User: What chemical problem does this site on the Streptomyces DUF6197 family protein pose for a nanobody?

Advisor: Its helices and loops mix many acidic side chains with aromatic rings and prolines. A binder has to cover the nonpolar patches while giving polar partners to the carboxylates it shields from water.

User: Here is the target: MNHTPQVLRDAASLINEHGLYTGEQFVGPDGSYDLVAAIYQAGARILPGAFRTDAAAAIAFIKGCKRAMDAIRAFYTTLQAAYPEAHDDDEVIDTVSVWAEKGDWGPDQQPPTTSEIIGRLLRAAEALETQDSTTLAA

And the starting nanobody: DVQLQESGGGLVQAGGSLRLSCAASGSLASFRIVGWWRQAPGKEREFVARIRSDNETELADSVKGRFTISIDSAENTLALQMNRLKPEDTAVYYCFAIRRRVYWGQGTQVTVSS

Folding the sequences together gives this model.
């Protein structure tokens, strides 16, 4: 069973509950979440303390969780702006966080609202389920 | 907060050369990726070149063989050497740097006359 659609939906719920954080860590002082942190917690069902204080350690946790990383990659593929092509999972993680902060790639872009981020998570989940149905039917 | 400043843009005739520079308020070595992208009025934004922290470089196909990207560690500057310029290279050129977040310069205009 592919867990990615449900991970993306659960991440949307976490963002809705806790708010969006776009600073240098993965969890803000007010308890709000970076988009990648929300996906990680939805997939791993834990949120290590490093997410507040040690971004490098947090990235290692994220890359070590297949369920979280699969969902992060799935979300990454929906970003159609002219981002530099991601070379590895570190760049995939960065792209998702950067999009949530600044929007499409470029200095003149409008950041997405929290509602737009939630909407994209939900649409990405739905699109994956539609693709899976189409692939199985073929 | 990191500040990026581009310089070296201007007007040049086709076939000519320009060298763009980008100075950072923090060490360029602290970033995972530094690079350049461009946008002409009414056109899609276009990746130009980047250097990763492991010194891997990538250039867009449209500029390979003509543009070179480099870091001057002593000056803490990112450079883009642009040779054999064409009118289609006319754009605002932006440097960017990525650590956890993306930082952009303000852009410098490059205009290539025929």
């Amino acid at each position: 069973m592919n867990h990615t659609p449900q991970v993306l939906r659960d991440a949307a719920s976490l963002i809705n509950e806790h708010g969006l954080y776009t600073g240098e860590q993965f969890v803000g002082p007010d308890g709000s979440y970076d988009l990648v942190a929300a996906i990680y917690q939805a997939g791993a069902r834990i949120l290590p303390g490093a997410f507040r204080t040690d971004a490098a350690a947090a990235i290692a946790f994220i890359k070590g969780c297949k369920r979280a990383m699969d969902a992060i990659r799935a979300f990454y593929t929906t970003l159609q702006a002219a981002y530099p092509e991601a070379h590895d999972d570190d760049e995939v993680i960065d792209t998702v966080s950067v999009w949530a902060e600044k929007g499409d790639w470029g200095p003149d872009q409008q950041p997405p609202t929290t509602s737009e981020i939630i909407g994209r998570l939900l649409r990405a989940a739905e699109a994956l389920e539609t693709q899976d149905s189409t692939t199985l039917a073929a | 907060d990191v500040q990026l400043q581009e310089s070296g843009g201007g007007l040049v005739q086709a076939g000519g050369s320009l060298r763009l520079s980008c100075a950072a308020s923090g060490s360029l070595a602290s970033f995972r990726i530094v690079g350049w992208w461009r946008q002409a009025p009414g056109k899609e934004r276009e990746f130009v070149a980047r250097i990763r922290s492991d010194n891997e470089t990538e250039l867009a196909d449209s500029v390979k063989g003509r543009f070179t990207i480099s870091i001057d560690s002593a000056e803490n500057t990112l450079a883009l050497q642009m040779n054999r310029l064409k009118p289609e290279d006319t754009a605002v050129y932006y440097c960017f740097a990525i650590r956890r977040r993306v930082y952009w310069g303000q852009g410098t205009q490059v205009t290539v006359s025929s």

Both are numbered sequentially, with no antibody scheme. How are mutations judged?

Advisor: Each design mutates the nanobody and is compared with the best design so far. All structures and outcomes are computed, not measured.

User: How would Arg50Thr/Ile98Glu change the interaction with the target?

Advisor: It is predicted to weaken it. Arg50 in CDR2 only grazes the target, while Ile98 in CDR3 rests against its Asp94 and Trp105. The variant has no reliable pose. Glutamate beside Asp94 may be repelled, but the mutations aren't separated.

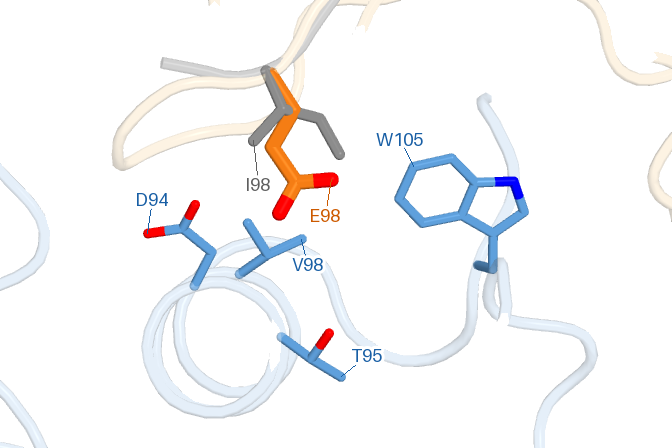
Ile98Glu near target Asp94 and Trp105, overlaid on the earlier pose, with the old side chain gray, the new orange and target residues blue. Each close-up shows one of several predicted models, with close polar atoms joined by dashes; the text counts only contacts that most of the models share.

User: Rate Arg52Gly/Arg101Tyr as positive, negative or null for affinity.

Advisor: Negative, by prediction. Arg52 in CDR2 forms salt bridges with target Asp88 and Glu91, and Arg101 in CDR3 with Glu101. Neither replacement keeps the charge, and the binding mode becomes uncertain.

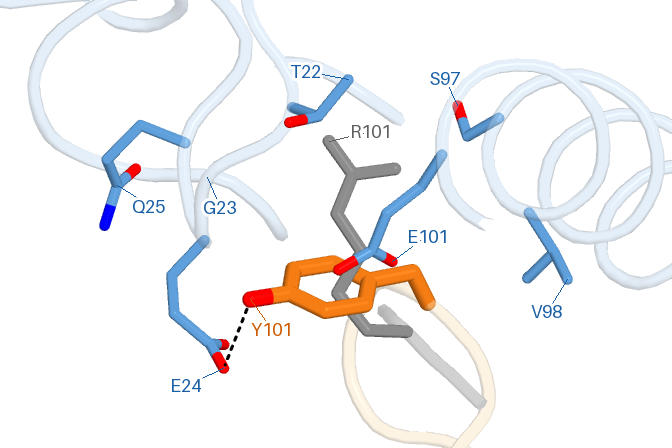
Arg101Tyr near target Gly23 and Glu101.

User: Is the Arg50Asn variant a stronger binder?

Advisor: No, it is modelled as about equivalent. Arg50's faint contact with target His87 and Glu91 goes, as does Arg52's bridge to Asp88, and asparagine finds no steady partner. Arg50 apparently contributes little, and the starting design stays.

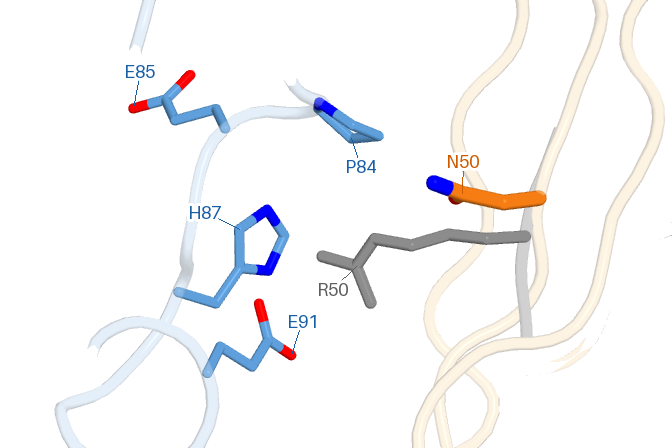
Arg50Asn near target His87 and Glu91.

User: Does Arg32Tyr improve binding?

Advisor: No, predicted binding declines sharply. Arg32 in CDR1 pairs with target Asp94, and the variant cannot be placed confidently. A rigid, neutral ring may fit poorly among these carboxylates.

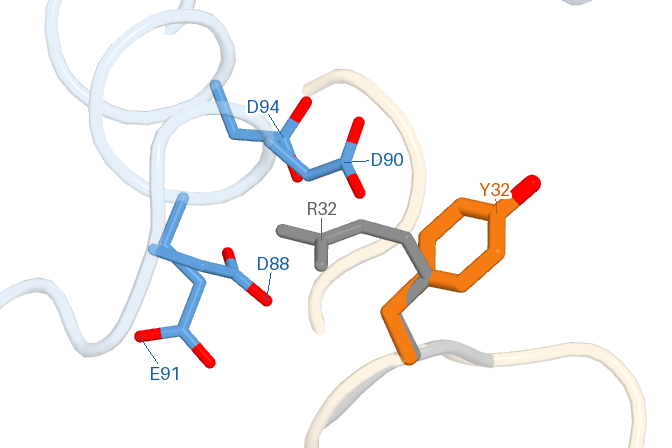
Arg32Tyr near target Asp90 and Asp94, overlaid on the earlier pose.

User: If Arg52Asn/Arg101Tyr were made, would binding suffer?

Advisor: Yes, it is expected to suffer badly. The arginines' bridges to target Asp88, Glu91 and Glu101 are given up, and no dependable pose emerges. Asparagine is polar, but probably too short to stand in for Arg52.

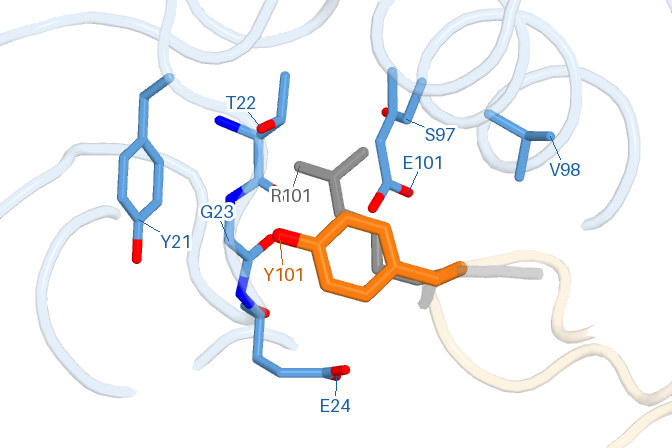
Arg101Tyr near target Gly23 and Glu101, overlaid on the earlier pose.

User: Is Arg32Tyr/Arg50Tyr harmful or helpful to the complex?

Advisor: Very harmful, as modelled. Arg32's bridge to target Asp94 is again removed, and the placement is unreliable. Arg32Tyr alone already costs heavily, so this says little about Tyr50.

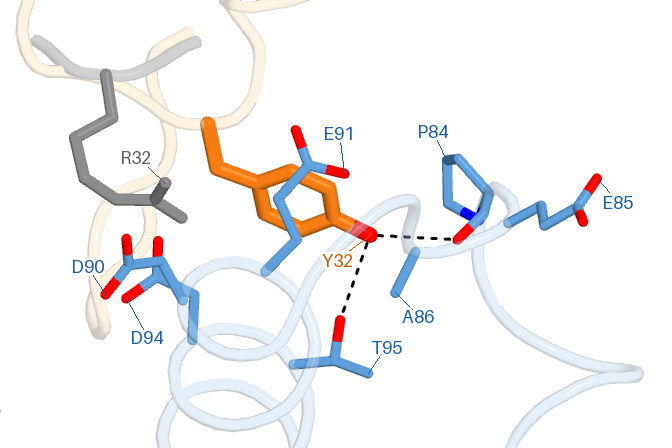
Arg32Tyr near target Glu91 and Asp94.

User: What would Arg100Asp do to the interaction?

Advisor: It would weaken it greatly, the prediction says. Arg100 in CDR3 lies against target Glu24, Phe26 and Ala55, bridges to Asp34 and hydrogen-bonds to Ser97. The variant's pose is unresolved; aspartate plausibly offers too little nonpolar surface and the wrong charge.

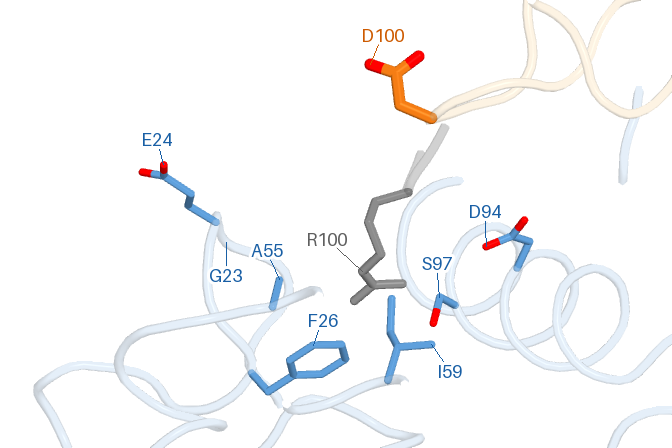
Arg100Asp near target Glu24, Phe26 and Ser97.

User: How do you rate Arg52Thr/Arg100Leu for affinity?

Advisor: Strongly negative, by computation. Arg52's bridges to target Asp88 and Glu91 go together with Arg100's to Asp34. With no trustworthy pose and both changed at once, neither can be singled out.

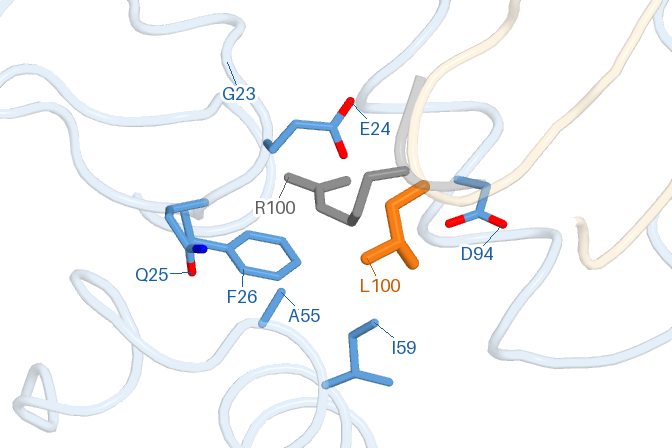
Arg100Leu near target Phe26 and Ile59, overlaid on the earlier pose.

User: Is Arg101Tyr alone a stronger binder?

Advisor: No, it is predicted to be weaker. Arg101 lies against target Gly23 and pairs with Glu101, whereas the variant settles into no clear position. Tyrosine may be too bulky to engage that glutamate well.

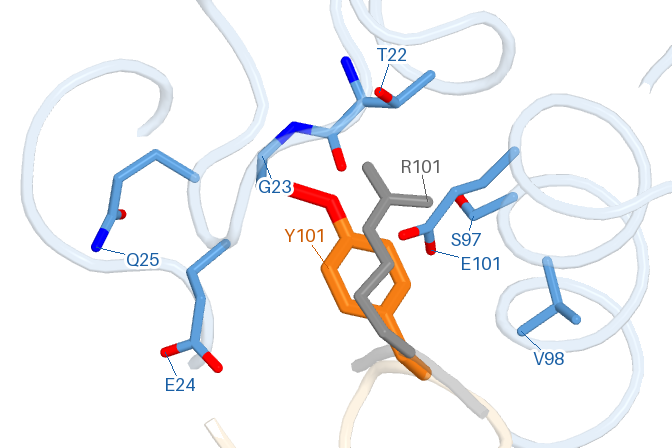
Arg101Tyr near target Gly23, Glu24 and Glu101.

User: Has binding improved in the Arg100Tyr/Arg101Asp version?

Advisor: No, modelled binding falls steeply. CDR3 gives up its bridges to target Asp34 and Glu101, and the pose is doubtful. Aspartate facing Glu101 could add repulsion.

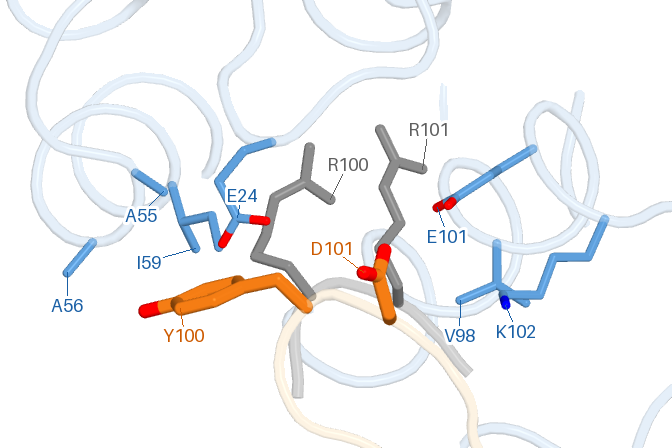
Arg100Tyr/Arg101Asp near target Glu24, Ile59 and Glu101.

User: Would binding suffer with Arg50Ile?

Advisor: No, it is predicted to improve greatly, making this the best design so far. Where arginine only brushed target His87 and Glu91, isoleucine packs against Pro84. Arg32 gains a bridge to target Asp90 and binder Glu56 a hydrogen bond to His87, though Arg52 loses Asp88. Since asparagine gains nothing here, nonpolar contact with the proline ring is the likely benefit.

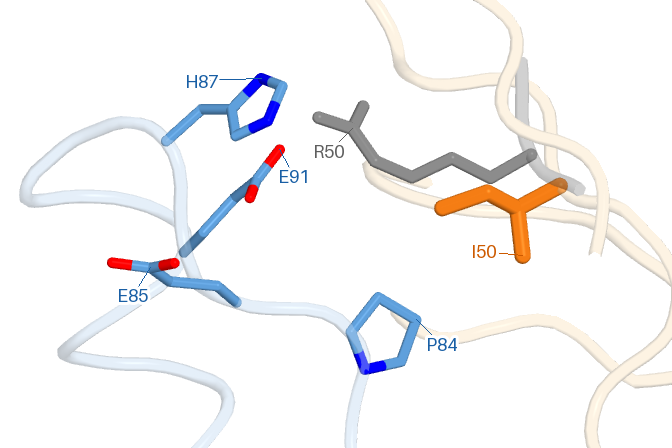
Arg50Ile near target Pro84 and His87.

User: With Ile50 carried forward, is Ile33Ser/Arg52Thr harmful or helpful?

Advisor: Very harmful, according to the prediction. Ile33 in CDR1 leans on target Glu91, while Arg52 bridges to it and hydrogen-bonds to His87 and the Glu85 backbone. Shortening both probably leaves Glu91 unsupported, though no firm pose confirms this.

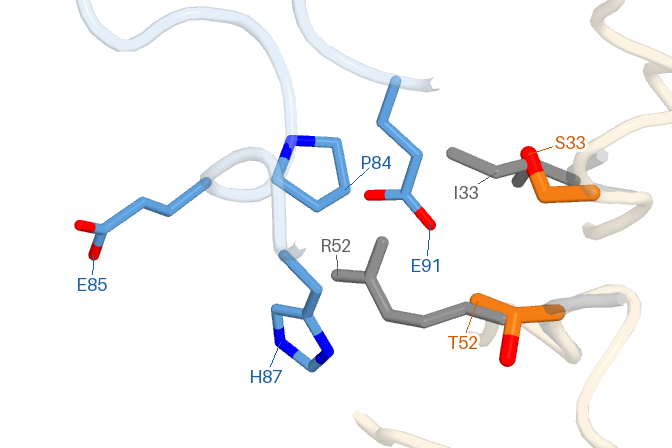
Ile33Ser/Arg52Thr near target His87 and Glu91, overlaid on the earlier pose.

User: How would Arg52Lys/Tyr103Phe change the interaction?

Advisor: It is expected to weaken it greatly, leaving the pose uncertain. Lysine keeps the charge but lacks the broad guanidinium group with which Arg52 engages target Glu85, His87 and Glu91. Phenylalanine lacks the hydroxyl of CDR3's Tyr103, which hydrogen-bonds to target Glu24. Either loss could be responsible.

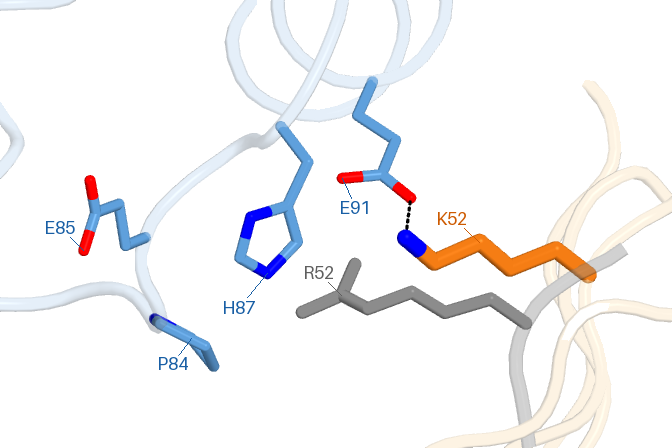
Arg52Lys near target Glu85, His87 and Glu91.

User: Rate Arg32Thr/Arg101His for affinity.

Advisor: Positive, by prediction, so both are kept. Thr32 gives up arginine's bridges to target Asp90 and Asp94, but still touches both and hydrogen-bonds to Asp94. His101 replaces the bridge to target Glu101 with a hydrogen bond. Meanwhile, binder Arg99 leaves Glu24 to pair with Asp90 and Asp94. Compact polar residues seem to fit where tyrosine doesn't, though the credit can't be divided.

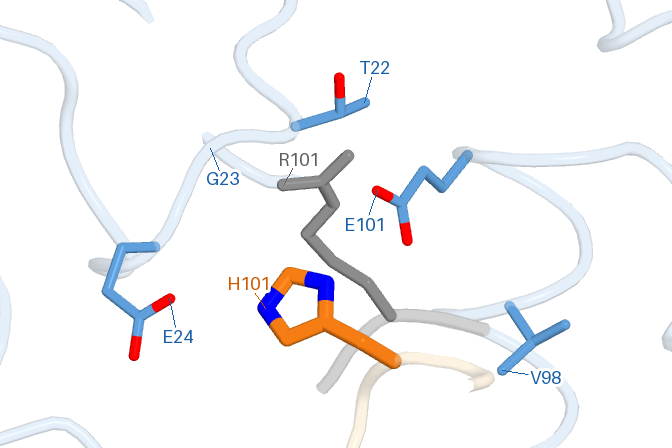
Arg101His near target Gly23 and Glu101.

User: Is Asp54Lys/Glu58Asp/Ile98Ser a stronger binder than that?

Advisor: Yes, it is modelled as stronger and becomes the best design so far. In CDR2, Asp54 has no steady partner, whereas Lys54 bridges to target Asp88; Asp58 largely gives up glutamate's contact with Pro84. Ser98 stays against target Trp105 and hydrogen-bonds to Asp94, while Thr32's bond to Asp94 and Arg99's bridges lapse. The charge reversal is a plausible contributor, but isn't isolated.

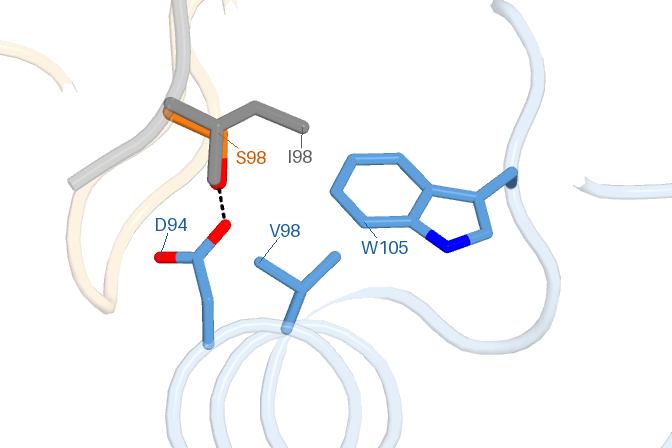
Ile98Ser near target Asp94 and Trp105.

User: Compared with that design, does Ile50Arg improve binding?

Advisor: No, computed binding declines sharply, so Ile50 stays. Arginine still touches target Pro84 and even adds a hydrogen bond to the Glu85 backbone, while His101 loses contact with Gly23. These contacts don't explain so large a drop; burying a long, charged side chain here may be costly.

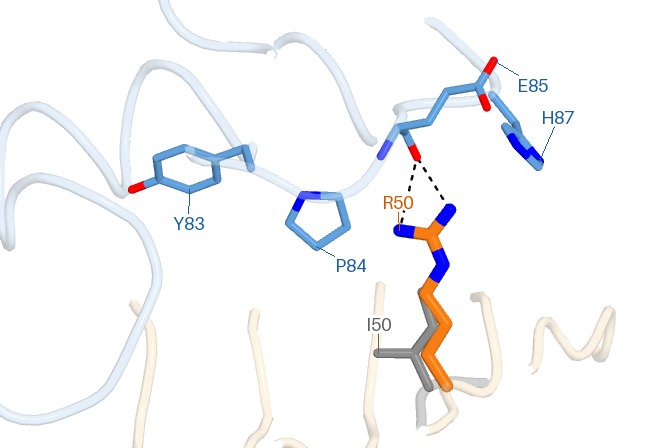
Ile50Arg near target Pro84 and Glu85.

User: If Ser98Ala/Arg100Leu were made, would binding suffer?

Advisor: No, it is predicted to improve, and both are kept. Ala98 stays on target Trp105 without serine's hydrogen bond to Asp94, which Thr32 takes up again. Leu100 sheds arginine's bridge to target Asp34 and its bonds to the Glu24 and Gln25 backbone. It still packs against Phe26 and Ile59, and its own backbone hydrogen-bonds to Asp94 and Ser97. Nonpolar packing apparently suffices here, so the earlier Arg52Thr/Arg100Leu loss may reflect Thr52 or the different background.

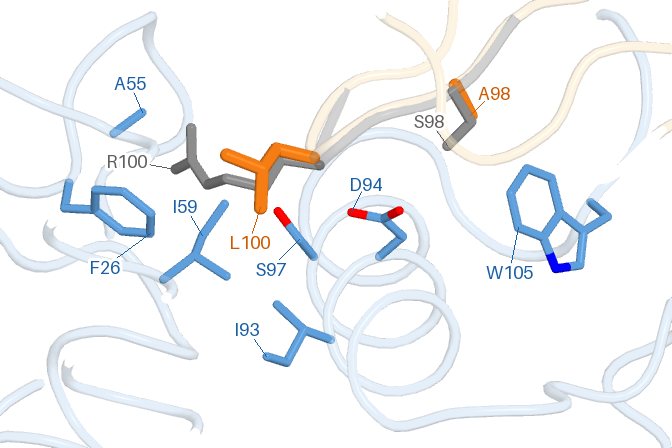
Ser98Ala/Arg100Leu near target Phe26, Ile59, Asp94 and Trp105.

User: Which design is best overall?

Advisor: That one, with a confidently modelled interface and far better predicted binding than the start. It carries Arg32Thr/Arg50Ile/Asp54Lys/Glu58Asp/Ile98Ala/Arg100Leu/Arg101His.

Its sequence is: DVQLQESGGGLVQAGGSLRLSCAASGSLASFTIVGWWRQAPGKEREFVAIIRSKNETDLADSVKGRFTISIDSAENTLALQMNRLKPEDTAVYYCFAARLHVYWGQGTQVTVSS

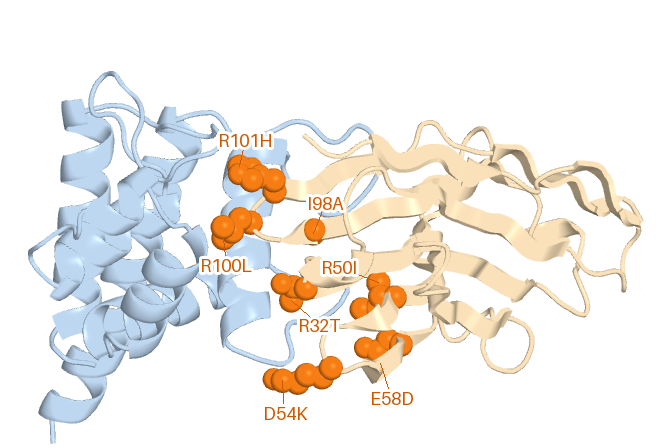
The whole final complex, target pale blue and binder pale orange, with side chains that differ from the start as orange spheres.

User: What does this target want from a binder?

Advisor: The predictions favor nonpolar side chains on its nonpolar patches. Ile50 on target Pro84 is the clearest case, being the only gain from a lone mutation. Leu100 covers target Phe26 and Ile59, while binder Trp37, Phe96, Ala98, Val102 and Trp104 surround the target's Trp105 to Pro107 stretch.

They favor positive charge at particular places: Arg52 at target Glu91, Lys54 at Asp88, and Arg99 at Asp90 and Asp94. Every design replacing Arg52 fares worse, although each includes another mutation. At binder positions 32 and 101, threonine and histidine serve through hydrogen bonds to target Asp94 and Glu101.

They disfavor arginine at binder position 50, tyrosine at 32 or 101, and aspartate at 100. Acidic residues at 98 or 101 also look unfavorable, on weaker evidence from paired mutations.